The starting design was a 64-residue helical minibinder, modelled with its second and third helices against 7,8-dihydroneopterin aldolase from Actinomycetota.

Starting design: MKKKDGLSFEELKELYEEAGKSVHLRKGIKKQFKDFVKNKEDYSEEEQEEMAEFFAEIFKLLER

Target: MSPMRGTLTMVSLKKSTLTVVSPMSDPDVILLRGLRLACICGALPSEQGRRQPYEFDIDVVADLAATTTDDLADTIDYGSILARIEEVTVNESFQLFERMAQRVAEAVLADERILEVTVEVRKLRPPVTQFLDSSGVRIVRQR

From helix 2, binder Gln32 reached target Leu37, Ala38, Arg51 and Val90, while binder Asp35 paired with target Arg51. From helix 3, binder Phe54 covered a largely nonpolar patch around target Ala38 and Pro53. Binder Tyr43, in the connecting loop, lay against target Arg50. All structures and binding effects described here were computed, not measured. Each round mutated the running best, initially the starting design.

Round 1 made F54K in helix 3, where Phe54 had touched target Arg36, Leu37, Ala38, Pro53 and Leu124. Versus the running best, the variant was predicted to bind far worse. No reliable pose emerged. Lysine probably covered the patch poorly, and it would have brought a positive charge near target Arg36.

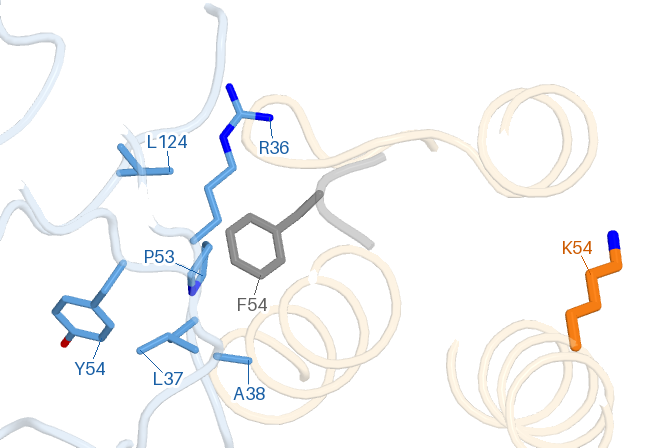
F54K laid onto the earlier pose by target Arg36, Leu37, Ala38 and Pro53, with the old side chain gray, the new one orange and target residues blue. In every panel, a dashed line is a polar contact in that particular model; only those that persist from model to model count as bonds in the text.

Round 2 evaluated E50I in helix 3, where Glu50 had rested against target Pro126 and Pro127. This binder was predicted to bind far more strongly and became the running best. Ile50 met target Pro53 and Arg125 instead. Binder Glu47 and Met51 gained packing against target Arg50 and Arg51, respectively, while binder Ile29 left target Glu86. A branched hydrocarbon likely suited the proline ring and the arginine's aliphatic stem better than a carboxylate could.

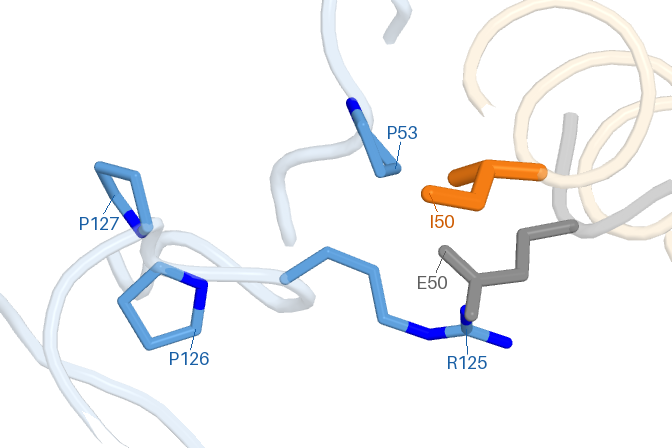
E50I with target Pro53, Arg125, Pro126 and Pro127.

Round 3 introduced K4P in the binder's N-terminal loop, where Lys4 had no lasting contact with the target. The prediction was a neutral change, and it was not kept. Proline made no steady contact either, which probably explained the tolerance.

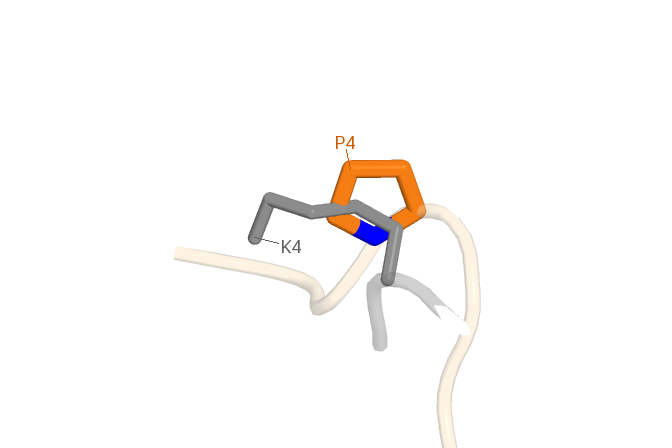
K4P, with no target residue near enough to draw.

Round 4 tried R26S in the loop before helix 2. Arg26 had touched target Leu82 and formed a salt bridge with target Glu86. The mutation made essentially no difference to predicted complex formation, so Arg26 stayed. Ser26 hydrogen-bonded to the same glutamate, suggesting that a small polar group could stand in for the charged one.

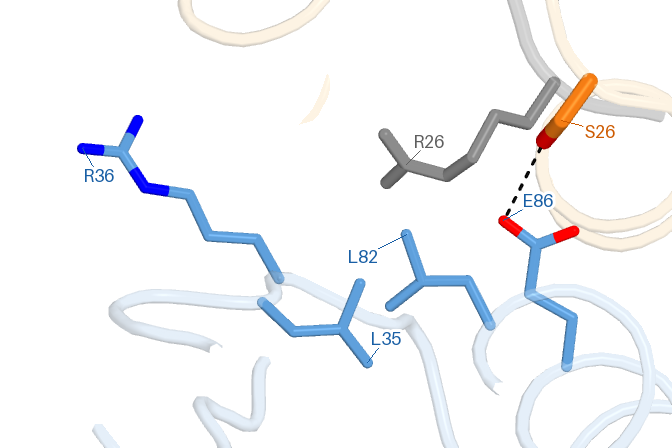
R26S with target Leu35, Arg36, Leu82 and Glu86.

Round 5 made E47F in helix 3, where Glu47 had lain against target Arg50 and paired with its charge. The mutation severely impaired predicted binding, and the binder could not be placed with confidence. Losing the salt bridge was a likely cause, though the ring's bulk may also have mattered.

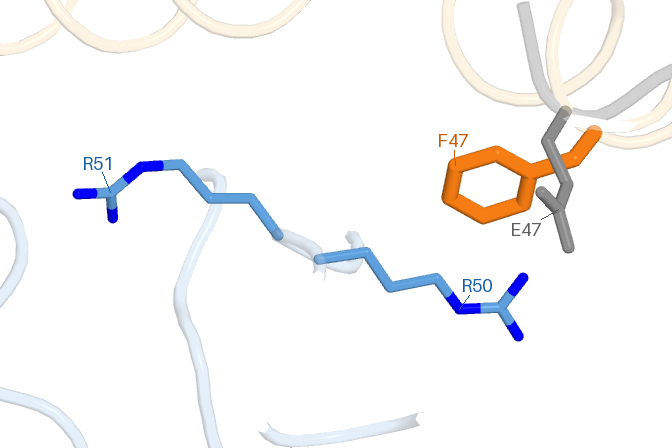
E47F beside target Arg50 and Arg51.

Round 6 tested Y43D. Binder Tyr43 had leaned on target Arg50 and hydrogen-bonded to the backbone of target Arg51. The binder ended up with far worse predicted binding. Asp43 still touched Arg50, but the hydrogen bond was gone. Binder Ile50 also lost target Pro53, while binder Arg26 gained target Ala83. Despite a charge suited to the arginines, aspartate was probably too short to reach the backbone as tyrosine had.

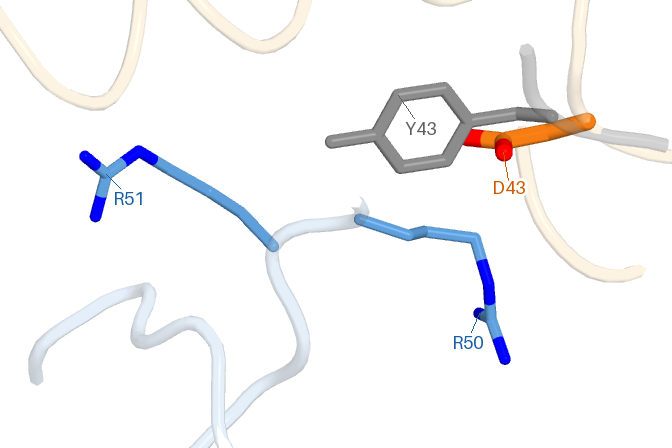
Y43D beside target Arg50 and Arg51.

Round 7 made E53Q in helix 3, where Glu53 of the running best formed a salt bridge with target Arg125. Against that design, the variant was expected to bind worse. Gln53 held no steady contact, although binder Ile50 picked up target Pro126. Since glutamine is about the size of glutamate, the missing charge was the likely cause.

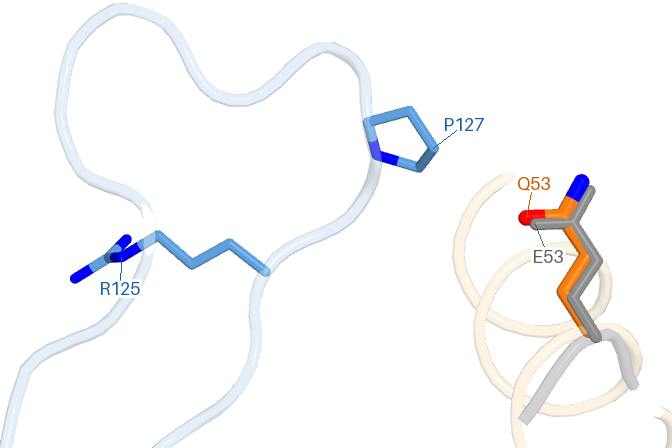
E53Q with target Arg125 and Pro127.

Round 8 evaluated F54I, replacing the ring that covered target Arg36, Leu37, Ala38, Pro53 and Leu124. Modelled binding was far weaker than for the running best. There was no dependable pose. Hydrophobicity alone was apparently insufficient, perhaps because isoleucine lacked the reach and flat face of phenylalanine.

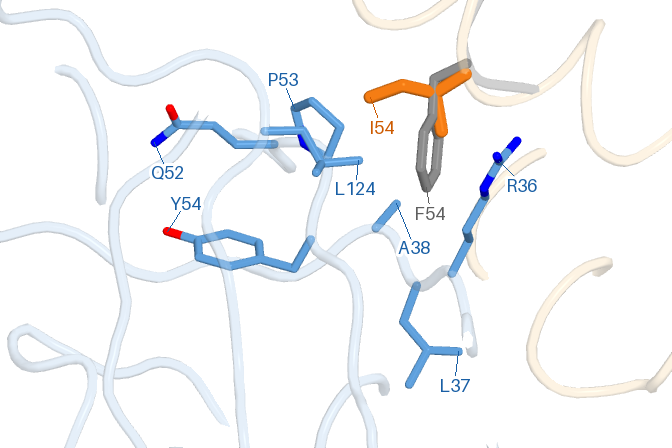
F54I laid onto the earlier pose, with target Arg36, Leu37, Ala38, Pro53 and Leu124.

Round 9 combined G28Y, Y43Q, F54M and E57D. The backbone of binder Gly28, in helix 2, had hydrogen-bonded to target Glu86, and binder Glu57, in helix 3, had grazed target Arg36. Binder Tyr43 had held target Arg50 and Arg51, and Phe54 had covered the nonpolar patch. The prediction was a far worse binder. Its placement was uncertain, and no single mutation could be blamed, although positions 43 and 54 had each been sensitive alone.

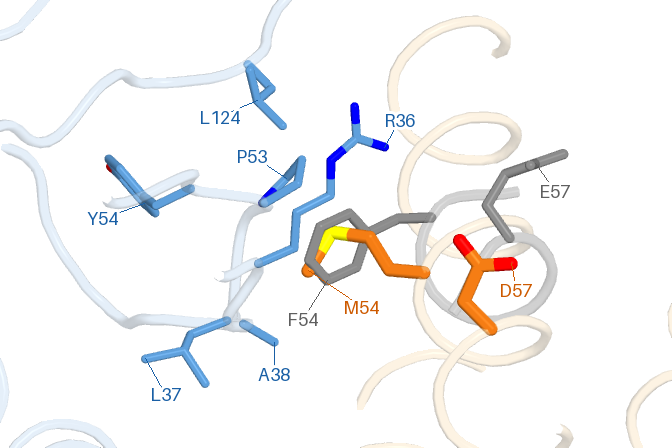
F54M and E57D with target Arg36, Leu37, Ala38 and Pro53.

Round 10 made S22N in the loop after helix 1, where Ser22 had no steady target partner. Computed complex formation was about the same, and the mutation was left behind. Asn22 found no partner either, consistent with a mild polar swap outside the interface.

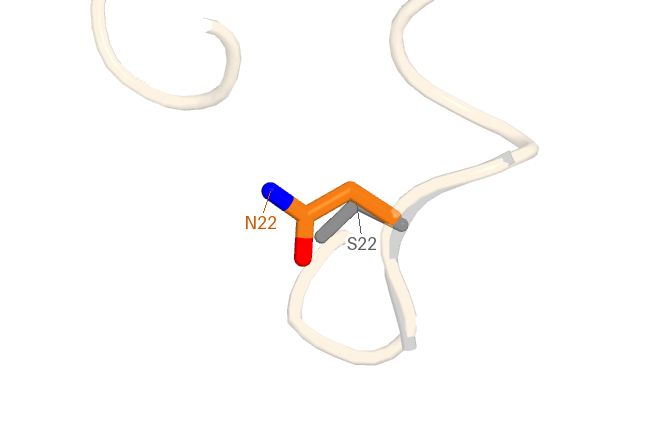
S22N, with no target residue within drawing range.

Round 11 combined K31V, Y43Q, F54W and F55L. Binder Lys31 had touched target Val90, and binder Tyr43 target Arg50 and Arg51. In helix 3, Phe54 had spanned the nonpolar patch, with Phe55 joining it on target Ala38. Together the mutations greatly impaired predicted binding. No trustworthy pose remained. Tryptophan may have been too large for the patch, but its effect could not be separated from the others.

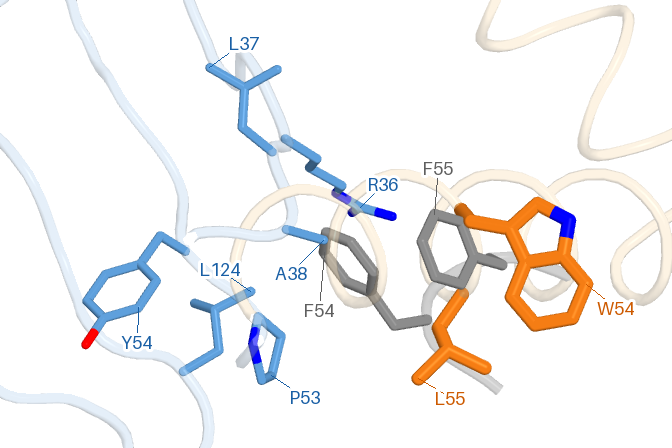
F54W and F55L laid onto the earlier pose, with target Leu37, Ala38 and Pro53.

Round 12 brought together I29M, Q32Y, Y43E and F55W. Binder Gln32 had nestled among target Leu37, Ala38, Arg51 and Val90, hydrogen-bonding to the Ala38 backbone and to target Thr89. Binder Ile29, Tyr43 and Phe55 had rested on target Leu37, Arg50 and Ala38, respectively. The design ended up binding far worse in the prediction. It had no well-defined pose. Lost hydrogen bonds and crowding by larger rings were both plausible causes.

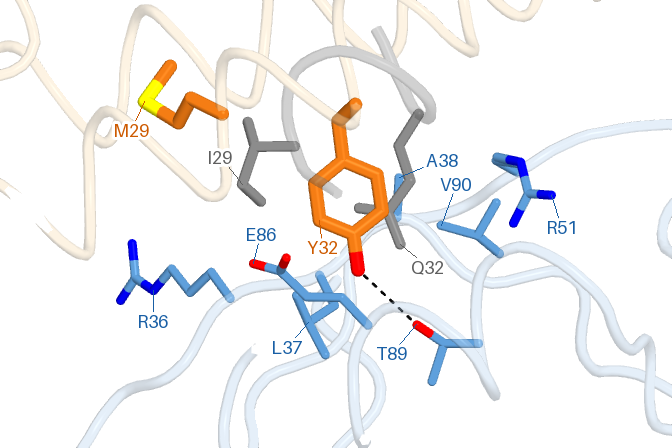
Q32Y and I29M with target Leu37, Ala38, Thr89 and Val90.

Round 13 made Q32F, Y43V, M51W and F55I. Binder Met51, in helix 3, had lain along target Arg51, Gln52 and Pro53. Binder Gln32 and Tyr43 had hydrogen-bonded to the target's backbone, and Phe55 had touched target Ala38. Versus the running best, predicted binding was far worse. The complex could not be reliably modelled. Neither phenylalanine nor valine could supply those side-chain hydrogen bonds, which may have contributed.

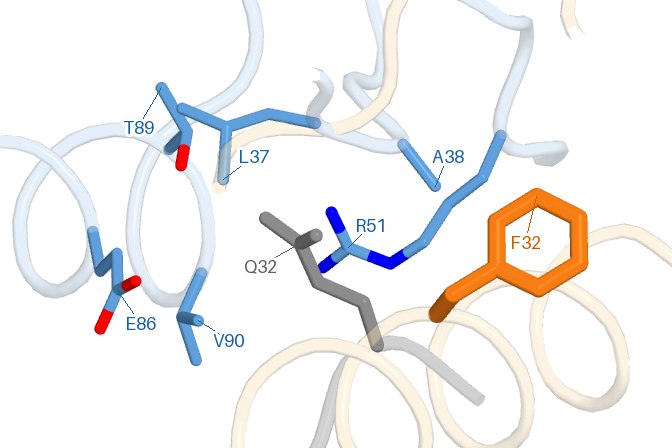
Q32F laid onto the earlier pose, with target Leu37, Ala38, Arg51, Thr89 and Val90.

Round 14 evaluated R26S, L61R, L62I and R64Q. Binder Arg26 had engaged target Leu82 and Glu86. Near the binder's C-terminus, Leu61 had just brushed target Arg36, while Leu62 and Arg64 had no steady contacts. This binder was predicted to bind more strongly and became the running best, carrying all four mutations alongside E50I. Ser26 hydrogen-bonded to target Glu86, and Ile62 and Gln64 remained unengaged. Arg61 sat close to target Arg36, normally an unfavorable pairing of like charges. These contacts did not explain the gain, and R26S alone had been neutral.

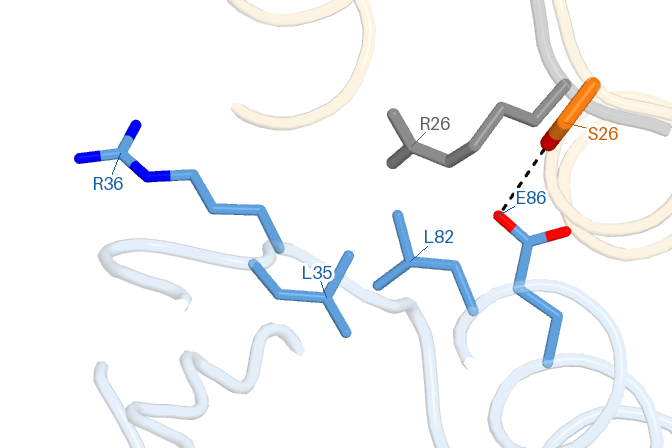
R26S with target Leu35, Arg36, Leu82 and Glu86.

Round 15 introduced D5E in the N-terminal loop, where Asp5 had no persistent target contact. The change was computed to be about neutral and was not kept. Glu5 preserved the charge and likewise stayed free of the target. The hydrogen bond from the backbone of binder Gly28 to target Glu86 disappeared, apparently at little cost.

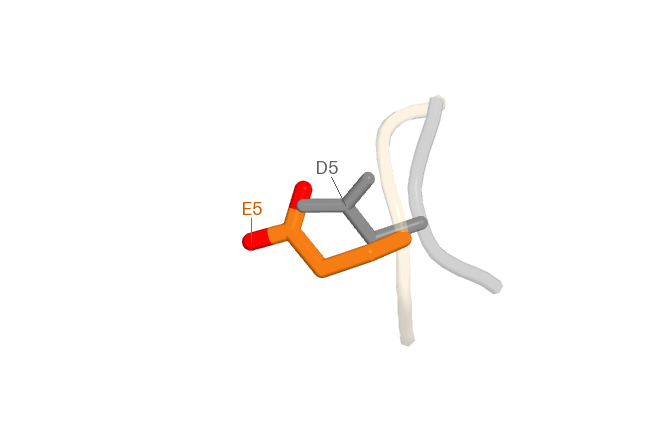
D5E, with no target residue close enough to show.

Round 16 made G20H in helix 1, where Gly20 had no stable contact with the target. The predicted consequence for complex formation was a loss. His20 made no steady contact either, so the interface offered no explanation. A bulky side chain might have disturbed the binder's own packing.

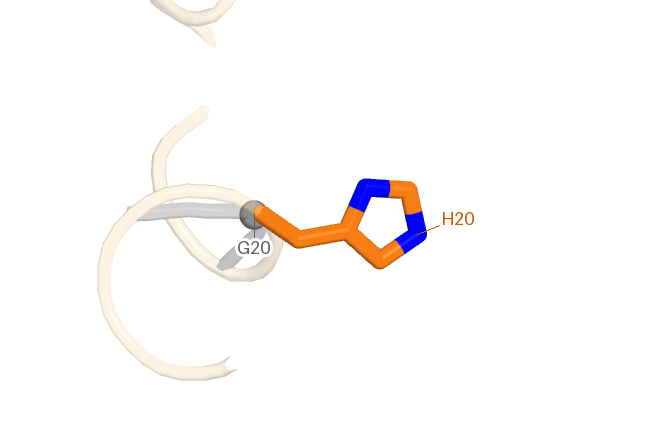
G20H, with no target residue near enough to draw.

Round 17 tested H24K in the loop between helices 1 and 2, where His24 had no regular target partner. The mutation impaired predicted binding and was dropped. Lys24 also lacked a partner, leaving the result unexplained by contacts, though the loop's shape may have changed.

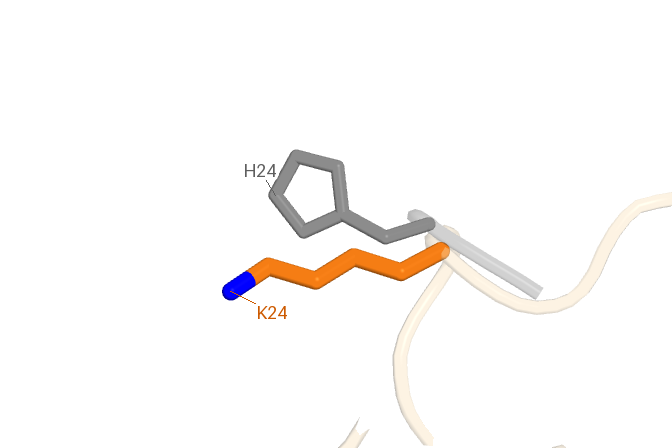
H24K, with no target residue within drawing range.

The best design overall came from round 14 and carried R26S, E50I, L61R, L62I and R64Q. It was predicted to bind far better than the starting design, with a confidently modelled interface.

Final design: MKKKDGLSFEELKELYEEAGKSVHLSKGIKKQFKDFVKNKEDYSEEEQEIMAEFFAEIFKRIEQ

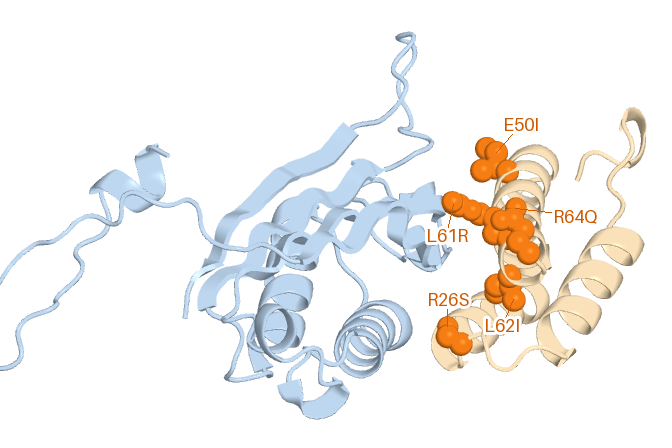
The whole final complex, with the target pale blue, the binder pale orange and side chains that differ from the start as orange spheres.

Against this target, the predictions favored a nonpolar center on binder helix 3. That meant phenylalanine at 54 over target Arg36, Leu37, Ala38 and Pro53, and isoleucine at 50 against target Pro53 and Arg125, the only mutation that helped on its own. Binder Met51, Phe55 and Ile58 completed that surface but were never tested singly.

Around the center, the predictions favored acidic side chains facing arginines: binder Glu47 for target Arg50, and binder Glu53 for target Arg125, although the latter bridge was not seen in the final complex. Binder Asp35, never mutated, paired similarly with target Arg51. Position 43 was best served by tyrosine, which reached the target's backbone. Binder Gln32 also hydrogen-bonded to backbone, though it was only changed in combinations, and position 26 accepted either arginine or serine opposite target Glu86.

The predictions argued against replacing the binder's Phe54 or Tyr43, removing the charge at 47 or 53, or changing several central contacts at once. They also favored keeping binder Gly20 and His24, even though neither steadily touched the target.